Side-chain changes in an antibody Fv against HPr

A lone lysine stands out from the largely helical site that this antibody Fv was modelled to cover on the phosphocarrier protein HPr. All structures and binding effects described here were computed, not measured.

Target sequence: MSTRTTTIAAASGLHARPAAMFVQAASKSGLAVTIGRPGETPVDARSILSVMGLGAKFGETVELSAEGDNADEVLDTLVANLQTDPEA

Starting design: VH: EVQLVQSGAEVKKPGSSVKVSCKASGGTLREFGISWVRQAPGQGLEWMGGIFLLFGMENYAQKFQGRVTITADESTSTAYMELSSLRSEDTAVYYCARVNLEYFIGEIDSWGQGTLVTVSS VL: NFMLTQPHSVSESPGKTVTISCTRSSGNIGDNFVYWYQQRPGSAPTTVIYRDDQRPSGVPDRFSGSIDSSSNSASLTISGLKTEDEADYYCQSYDAFELYMVFGGGTKLTVL

In silico complex, binder last:
């Protein structure tokens, strides 16, 4: 199992369009990726309803986890996604 | 299981408007999106627009911008599509479709039965 | 907006294999999922492939989907063709950021 932590760069937080881009990347990865606040029960990163339900705001820290041979590469890509504000 | 039931067929004159309803039974309207897709006789499927209440969002195909309005009433679990300034080329079957929110706008997992709208003089 | 281009018609004999192409005009086909629908006259469409290559319950395993990034296209392949497969087939994709769906123009499959 691989993990990464990062902060939400989207000024409006992890909602609608930023969440959709993140969820789409997670879904296309082929891995079961999870996202959550550190120390809390994570949710399925491939579910837009679950990801938006976190209510993660600009600057909040989140933790990503995945298993698989390419998990580190997938997580690095998803971290880069979250570090970009697609609405800027 | 959620089922989509649409209002009945309509015959309209050019220049008028039509409002087609789509009732979602067995579920709540906030759990999924609703897209509207039409099909003229002998023609292909054409996306008109969609509404996503959980996100407070709606969007329309450019071709229909200004003539189509998609709304929803959560209390009755019903979505509506209204097309104004009707012309003969608007004669089509109009479908509502349930959109799985896991893949945001992209995945249709259920279709209504279709509503025939005929526009004639 | 992008377009999805399909052949207008294809035909093949029972027991043979047919492939229906779906080419995306701009953006990468692989960045968004592709869906395939079957439609018979007088009926609403039904899904035969979702998320590029997945089959819904009840769809025979002779239906398969694939993505070819080099040609920017998706394909629906139907092997062991049966006369009941005669229908119109549509591909569909979307733009998650600009919030729109696009259907291909449709392909009439004839089983001779």
């Amino acid at each position: 199992m691989s993990t990464r932590t990062t902060t939400i760069a989207a000024a409006s937080g992890l909602h609608a369009r930023p969440a959709a881009m993140f969820v789409q990347a997670a879904s296309k990865s082929g891995l079961a990726v999870t996202i959550g606040r550190p120390g809390e029960t994570p949710v399925d990163a491939r579910s837009i309803l679950s990801v938006m339900g976190l209510g993660a705001k600009f600057g909040e820290t989140v933790e990503l986890s995945a298993e698989g041979d390419n998990a580190d590469e997938v997580l690095d890509t998803l971290v880069a996604n979250l570090q970009t504000d697609p609405e800027a | 299981e959620v089922q989509l039931v649409q209002s009945g067929a309509e015959v309209k004159k050019p220049g008028s408007s039509v409002k087609v309803s789509c009732k979602a039974s067995g579920g709540t309207l906030r759990e999924f999106g609703i897209s509207w897709v039409r099909q003229a006789p002998g023609q292909g499927l054409e996306w008109m627009g969609g509404i996503f209440l959980l996100f407070g969002m709606e969007n329309y195909a450019q071709k229909f911008q200004g003539r189509v309005t998609i709304t929803a009433d959560e209390s009755t679990s019903t979505a509506y599509m209204e097309l104004s300034s009707l012309r003969s080329e608007d004669t089509a079957v109009y479908y509502c479709a349930r959109v799985n929110l896991e893949y945001f706008i992209g995945e249709i997992d259920s279709w209504g039965q279709g509503t025939l709208v005929t526009v004639s003089s | 907006n992008f377009m999805l281009t399909q052949p207008h018609s294809v035909s093949e004999s029972p027991g043979k294999t047919v492939t229906i192409s779906c080419t995306r005009s701009s953006g990468n086909i692989g960045d968004n999922f592709v869906y395939w629908y079957q439609q018979r006259p007088g009926s609403a469409p039904t899904t035969v492939i979702y998320r590029d290559d997945q089959r819904p319950s009840g769809v025979p395993d002779r239906f398969s989907g694939s993505i070819d990034s080099s040609s920017n296209s998706a394909s629906l392949t139907i092997s062991g063709l049966k006369t009941e497969d005669e229908a119109d087939y549509y591909c569909q994709s979307y733009d998650a950021f600009e919030l729109y769906m696009v259907f291909g123009g449709g392909t009439k499959l004839t089983v001779l």

Numbering is sequential along each chain and follows no antibody scheme. Binder residues are marked VH or VL, and unmarked residues belong to HPr. At the start, VL D52 formed a salt bridge with that lysine, K28, while VH loops covered the hydrophobic patch of I48, L49 and M52.

Variant 1. VL N32H replaced a CDR-L1 asparagine that hydrogen-bonded to Q24. Judged against the starting design, the predicted hold on HPr was firmer, and this became the working design. The histidine made a hydrogen bond with K28 involving the backbone, and VH I105 settled against A20 and I48. The ring may have seated the loop better on the helix.

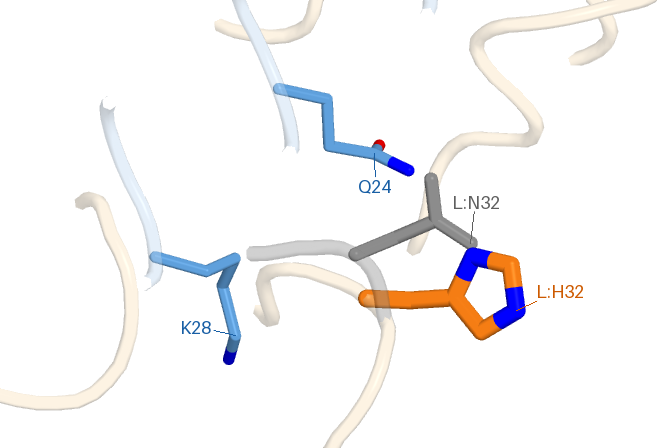
VL N32H beside HPr Q24 and K28, with the old side chain gray, the new one orange and target residues blue. These views use one predicted model apiece and draw its polar contacts as dashes; the text counts only contacts that most of the models share.

Variant 2. VL Y100T/M101W changed CDR-L3 residues that had no lasting contact with HPr. The swap gave a stronger predicted binder and was kept. Neither new residue reached the target, while VH L101 stopped packing against L49 and VH I105 against A20. The contacts did not explain the gain.

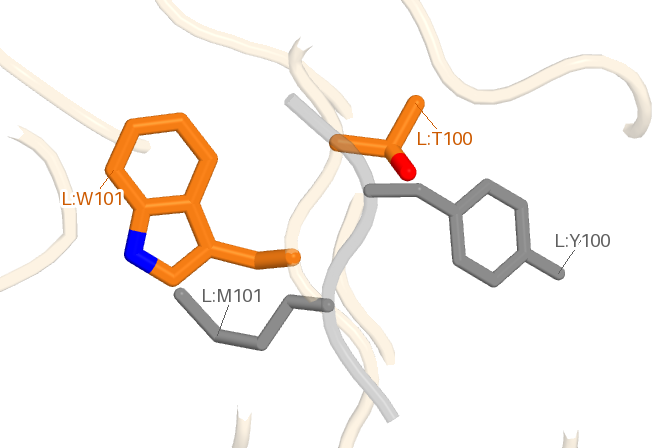
VL Y100T/M101W, with no HPr residue near enough to draw.

Variant 3. VH L101N/VL A96H altered a CDR-H3 leucine that lay against I48 and shared a main-chain hydrogen bond with L49, and a CDR-L3 alanine nestled against A20 and M21. Modelled engagement waned sharply, and the pair was dropped. The asparagine only grazed I48 and L49, and the histidine leaned on M21 and Q24. Polarity at the hydrophobic patch, bulk at the helix, or both could have been responsible.

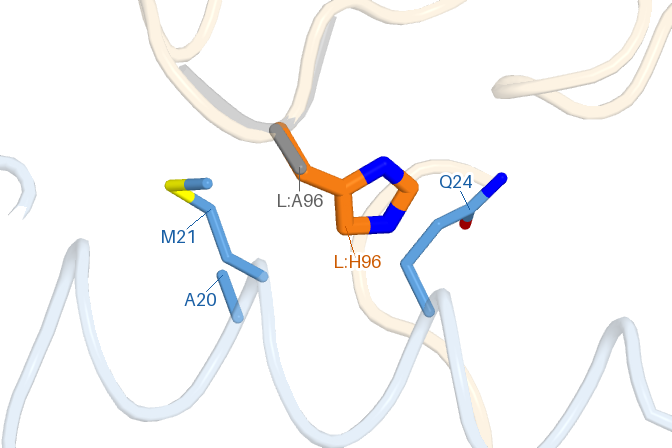
VL A96H with HPr A20, M21 and Q24.

Variant 4. VH L54I exchanged a CDR-H2 leucine resting on L49 for its isomer. The variant was predicted to bind more tightly and became the working design. Isoleucine rested on L49 too, so any advantage of its branched shape was not evident from the contacts.

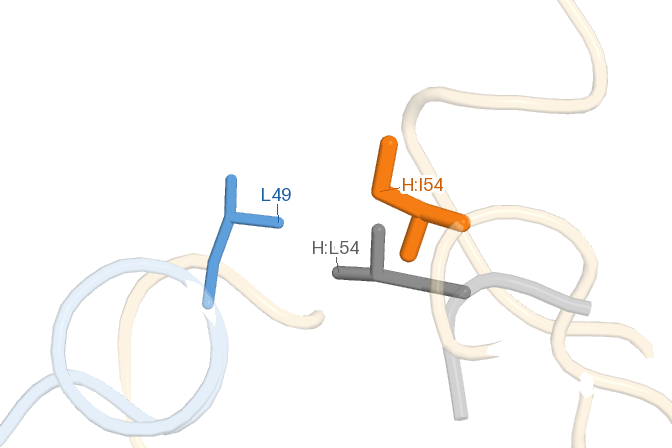
VH L54I with HPr L49.

Variant 5. VL D52E/Y94W/F97D changed the CDR-L2 partner of K28, a CDR-L3 tyrosine that brushed A20 and Q24, and a CDR-L3 phenylalanine lying against R17, M21 and P86. Expected binding was far weaker than in the working design, which stayed. Glutamate preserved the salt bridge and tryptophan met Q24, but aspartate retained only a backbone hydrogen bond with R17. Lost aromatic packing was a plausible cause, though it was not isolated.

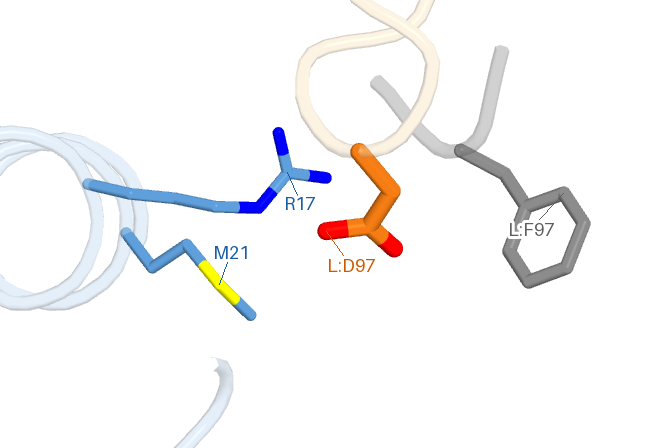
VL F97D with HPr R17 and M21, the old binder laid onto the new pose.

Variant 6. VH F55N/M57T replaced a CDR-H2 phenylalanine covering I48, L49 and M52 and a methionine touching A16. The computed hold was looser, and the pair was set aside. Asparagine scarcely reached M52 and threonine made no stable contact, suggesting that short polar groups covered this nonpolar surface poorly.

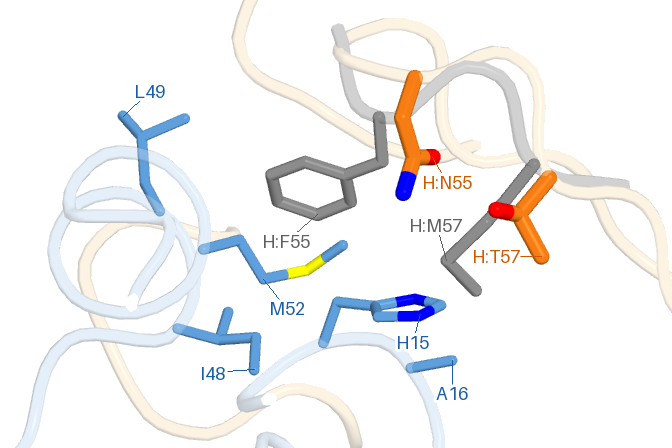
VH F55N/M57T with HPr A16, I48, L49 and M52.

Variant 7. VH T28S removed a methyl group from a CDR-H1 residue with no regular contact with HPr. The swap left an about equally good predicted binder and was not carried forward. Serine also stayed clear of the target, which probably explained the indifference.

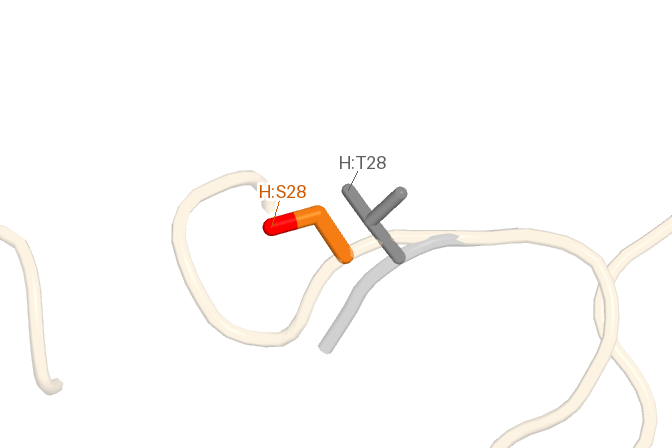
VH T28S, with no HPr residue within drawing range.

Variant 8. VL D31S/L99F changed a CDR-L1 aspartate that skimmed Q24 and K28 and a CDR-L3 leucine lying on A16 and R17. Predicted engagement fell steeply, and the working design stood. Serine gained a backbone hydrogen bond with Q24, while phenylalanine met A20 in place of the leucine's partners. VH Y103 lost its main-chain bond to I48, so the larger ring may have shifted the fit, though either substitution could have contributed.

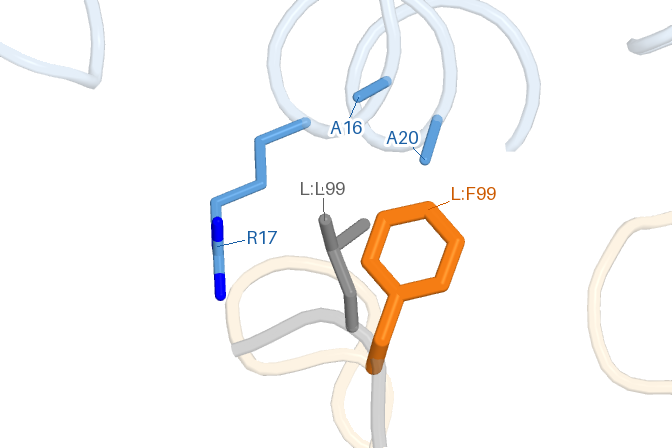
VL L99F with HPr A16, R17 and A20.

Variant 9. VL H32N/Y94D reverted the histidine, by now bonded to both Q24 and K28, and replaced the tyrosine at the edge of A20 and Q24. The variant was predicted to bind far less tightly and was discarded. Asparagine kept the hydrogen bonds but not the packing against Q24, aspartate hardly met Q24, and VL A96 left A20. Losing the rings, or adding a poorly paired charge, may have loosened the fit.

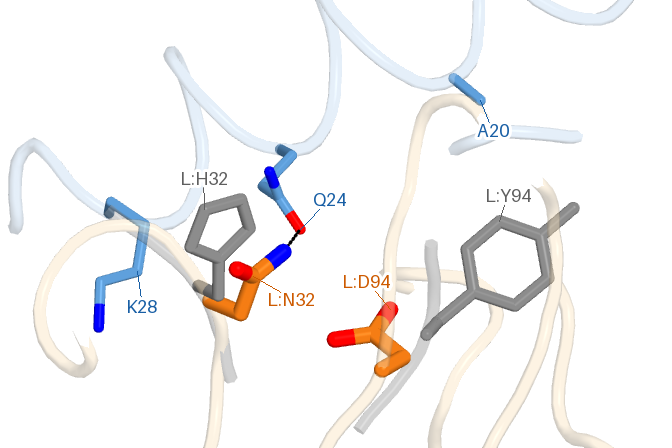
VL H32N/Y94D with HPr A20, Q24 and K28.

Variant 10. VH F55L/VL Y94D/VL L99I altered the phenylalanine over I48, L49 and M52, the tyrosine near A20 and Q24, and the leucine on A16 and R17. Binding was expected to be weaker, and the set was not kept. The new leucine held I48 and M52 but missed L49, aspartate hydrogen-bonded to Q24, and isoleucine lay on R17 and A20. Altered nonpolar packing perhaps outweighed the new bond.

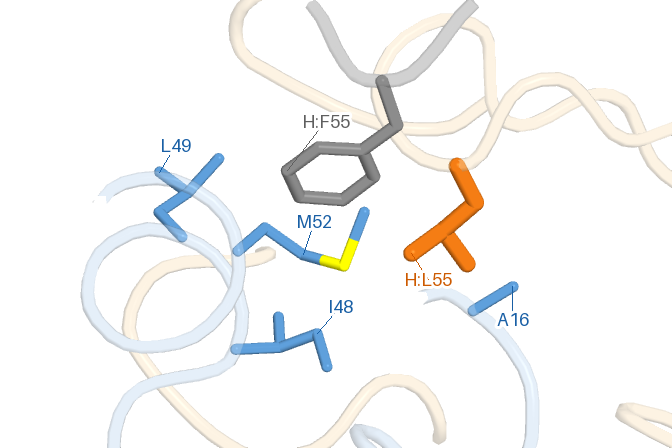
VH F55L with HPr A16, I48, L49 and M52.

Variant 11. VH F55N/Y103F/I105F changed the same phenylalanine, a CDR-H3 tyrosine whose main chain bonded to that of I48, and an isoleucine touching I48. The modelled hold was looser, so the working design remained. VH F103 kept the bond, which needs no hydroxyl, and VH F105 reached A20 and I48, but asparagine again only skimmed M52. As in variant 6, losing the ring over the hydrophobic patch was a likely cost.

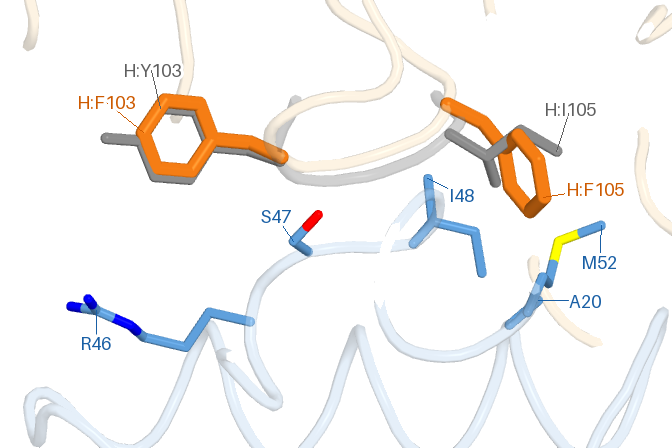
VH Y103F/I105F with HPr A20, R46, S47, I48 and M52.

Variant 12. VH F52I replaced a CDR-H2 phenylalanine that made no persistent contact with HPr. The swap left predicted binding about the same and was not adopted. Isoleucine made no such contact either, so the ring appeared dispensable.

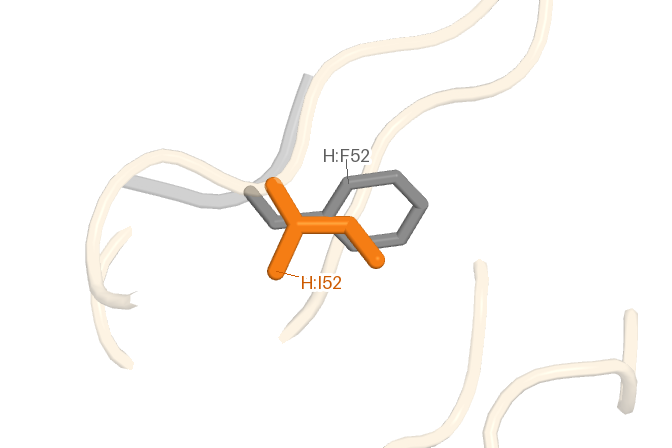
VH F52I, with no HPr residue close enough to show.

Variant 13. VH L101M/F104Y changed the CDR-H3 leucine at I48 and L49 and a phenylalanine pressed against V23 and Q24. Computed engagement waned greatly, and the pair was rejected. Methionine reproduced the leucine's contacts, whereas tyrosine left the helix and merely brushed R46. This suggested, without proving, that a hydroxyl was poorly accommodated near V23.

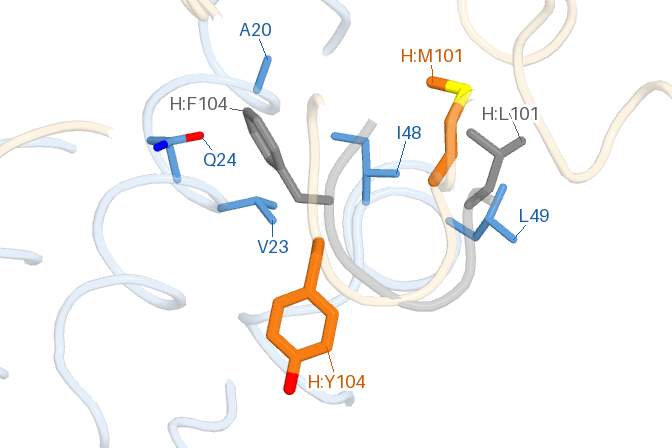
VH L101M/F104Y with HPr V23, Q24, I48 and L49.

Variant 14. VL F33N replaced a CDR-L1 ring lying across S27 and K28. The variant was predicted to bind much less tightly and was dropped. Asparagine hydrogen-bonded to S27, but the ring's packing vanished, as did that of VL H32 against Q24. The bond apparently could not replace a broad face against the lysine's aliphatic stem.

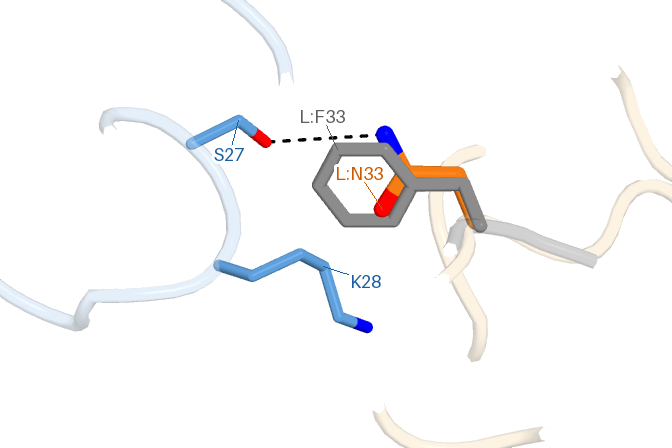
VL F33N with HPr S27 and K28.

Variant 15. VH G33A/VH F52I/VL Q54K changed residues in CDR-H1, CDR-H2 and CDR-L2, none in sustained contact with HPr. Binding was expected to be tighter, and all were carried forward. The new residues also stayed off the target, but VH L101 gained packing against L49 and a backbone hydrogen bond with S47, and VH F55 traded I48 for G53. Some other contacts lapsed. The loops may have resettled, with no single substitution clearly responsible.

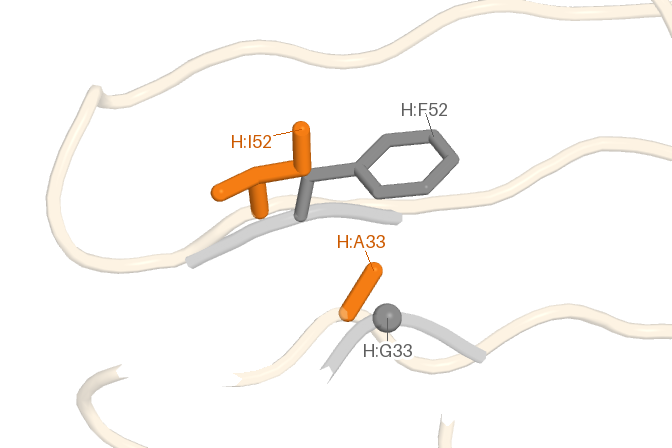
VH G33A/F52I, with no HPr residue near enough to draw.

Variant 16. VH E102Q/VL D52S/VL L99K altered a CDR-H3 glutamate with a backbone hydrogen bond to S47, the aspartate paired with K28, and the leucine on A16 and R17. The predicted hold was far looser, and the set was discarded. The complex could not be modelled reliably, so the new contacts were unknown. Removing acids and adding a lysine plausibly suited a site bearing R17 and K28 poorly.

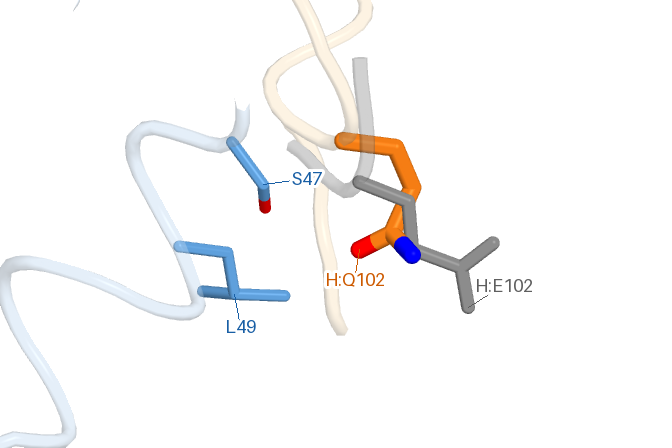
VH E102Q with HPr S47 and L49.

Variant 17. VL H32N reverted only the histidine bonded to Q24 and K28. The swap left a weaker predicted binder, so histidine stayed. Asparagine rested against Q24 without either hydrogen bond, and VH E102 lost its bond to S47. Since asparagine had made those bonds in variant 9, histidine's advantage may have lain in shape as well as bonding.

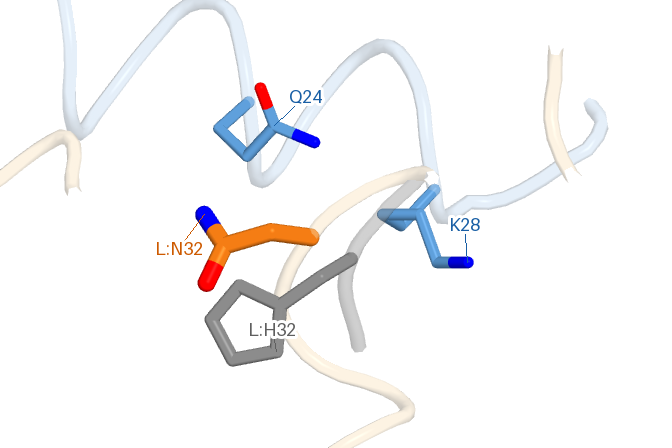
VL H32N with HPr Q24 and K28.

The best design overall was variant 15, carrying VH G33A/F52I/L54I and VL N32H/Q54K/Y100T/M101W. Its interface was modelled with confidence, and its predicted binding was far better than the starting design's.

Final design: VH: EVQLVQSGAEVKKPGSSVKVSCKASGGTLREFAISWVRQAPGQGLEWMGGIILIFGMENYAQKFQGRVTITADESTSTAYMELSSLRSEDTAVYYCARVNLEYFIGEIDSWGQGTLVTVSS VL: NFMLTQPHSVSESPGKTVTISCTRSSGNIGDHFVYWYQQRPGSAPTTVIYRDDKRPSGVPDRFSGSIDSSSNSASLTISGLKTEDEADYYCQSYDAFELTWVFGGGTKLTVL

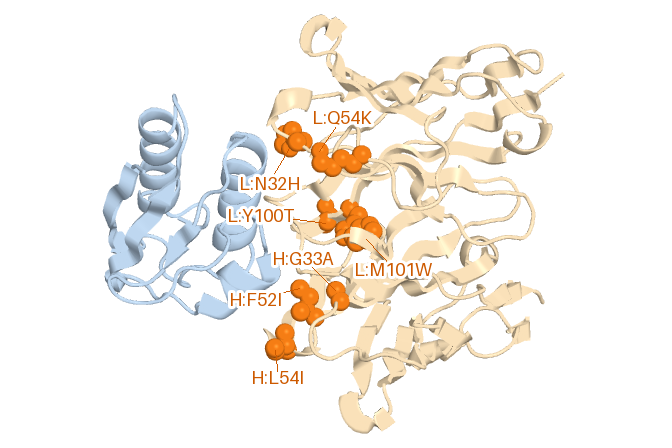
The final complex, with HPr pale blue, the binder pale orange and side chains that differ from the start as orange spheres.

Around Q24, S27 and K28, the predictions favored histidine at VL 32 and an aromatic ring at VL 33, each supported by a single substitution, alongside the retained salt bridge from VL D52. Over I48, L49 and M52, they favored large hydrophobic side chains, VH F55 and VH L101, with CDR-H3 backbone bonds along R46 to L49. VH F104 against the helix, small VL A96 by A20, and nonpolar VH M57, VL F97 and VL L99 around A16, R17 and M21 filled out the interface, although the evidence for these and for the hydrophobic patch came from combined substitutions.

The predictions disfavored trading packing residues for short polar ones, even when a hydrogen bond was gained, and went against variants that enlarged VL 96 or VL 99 or replaced VL Y94. Apart from VL N32H, the predicted gains came from keeping the main contact residues and adjusting the loop positions around them.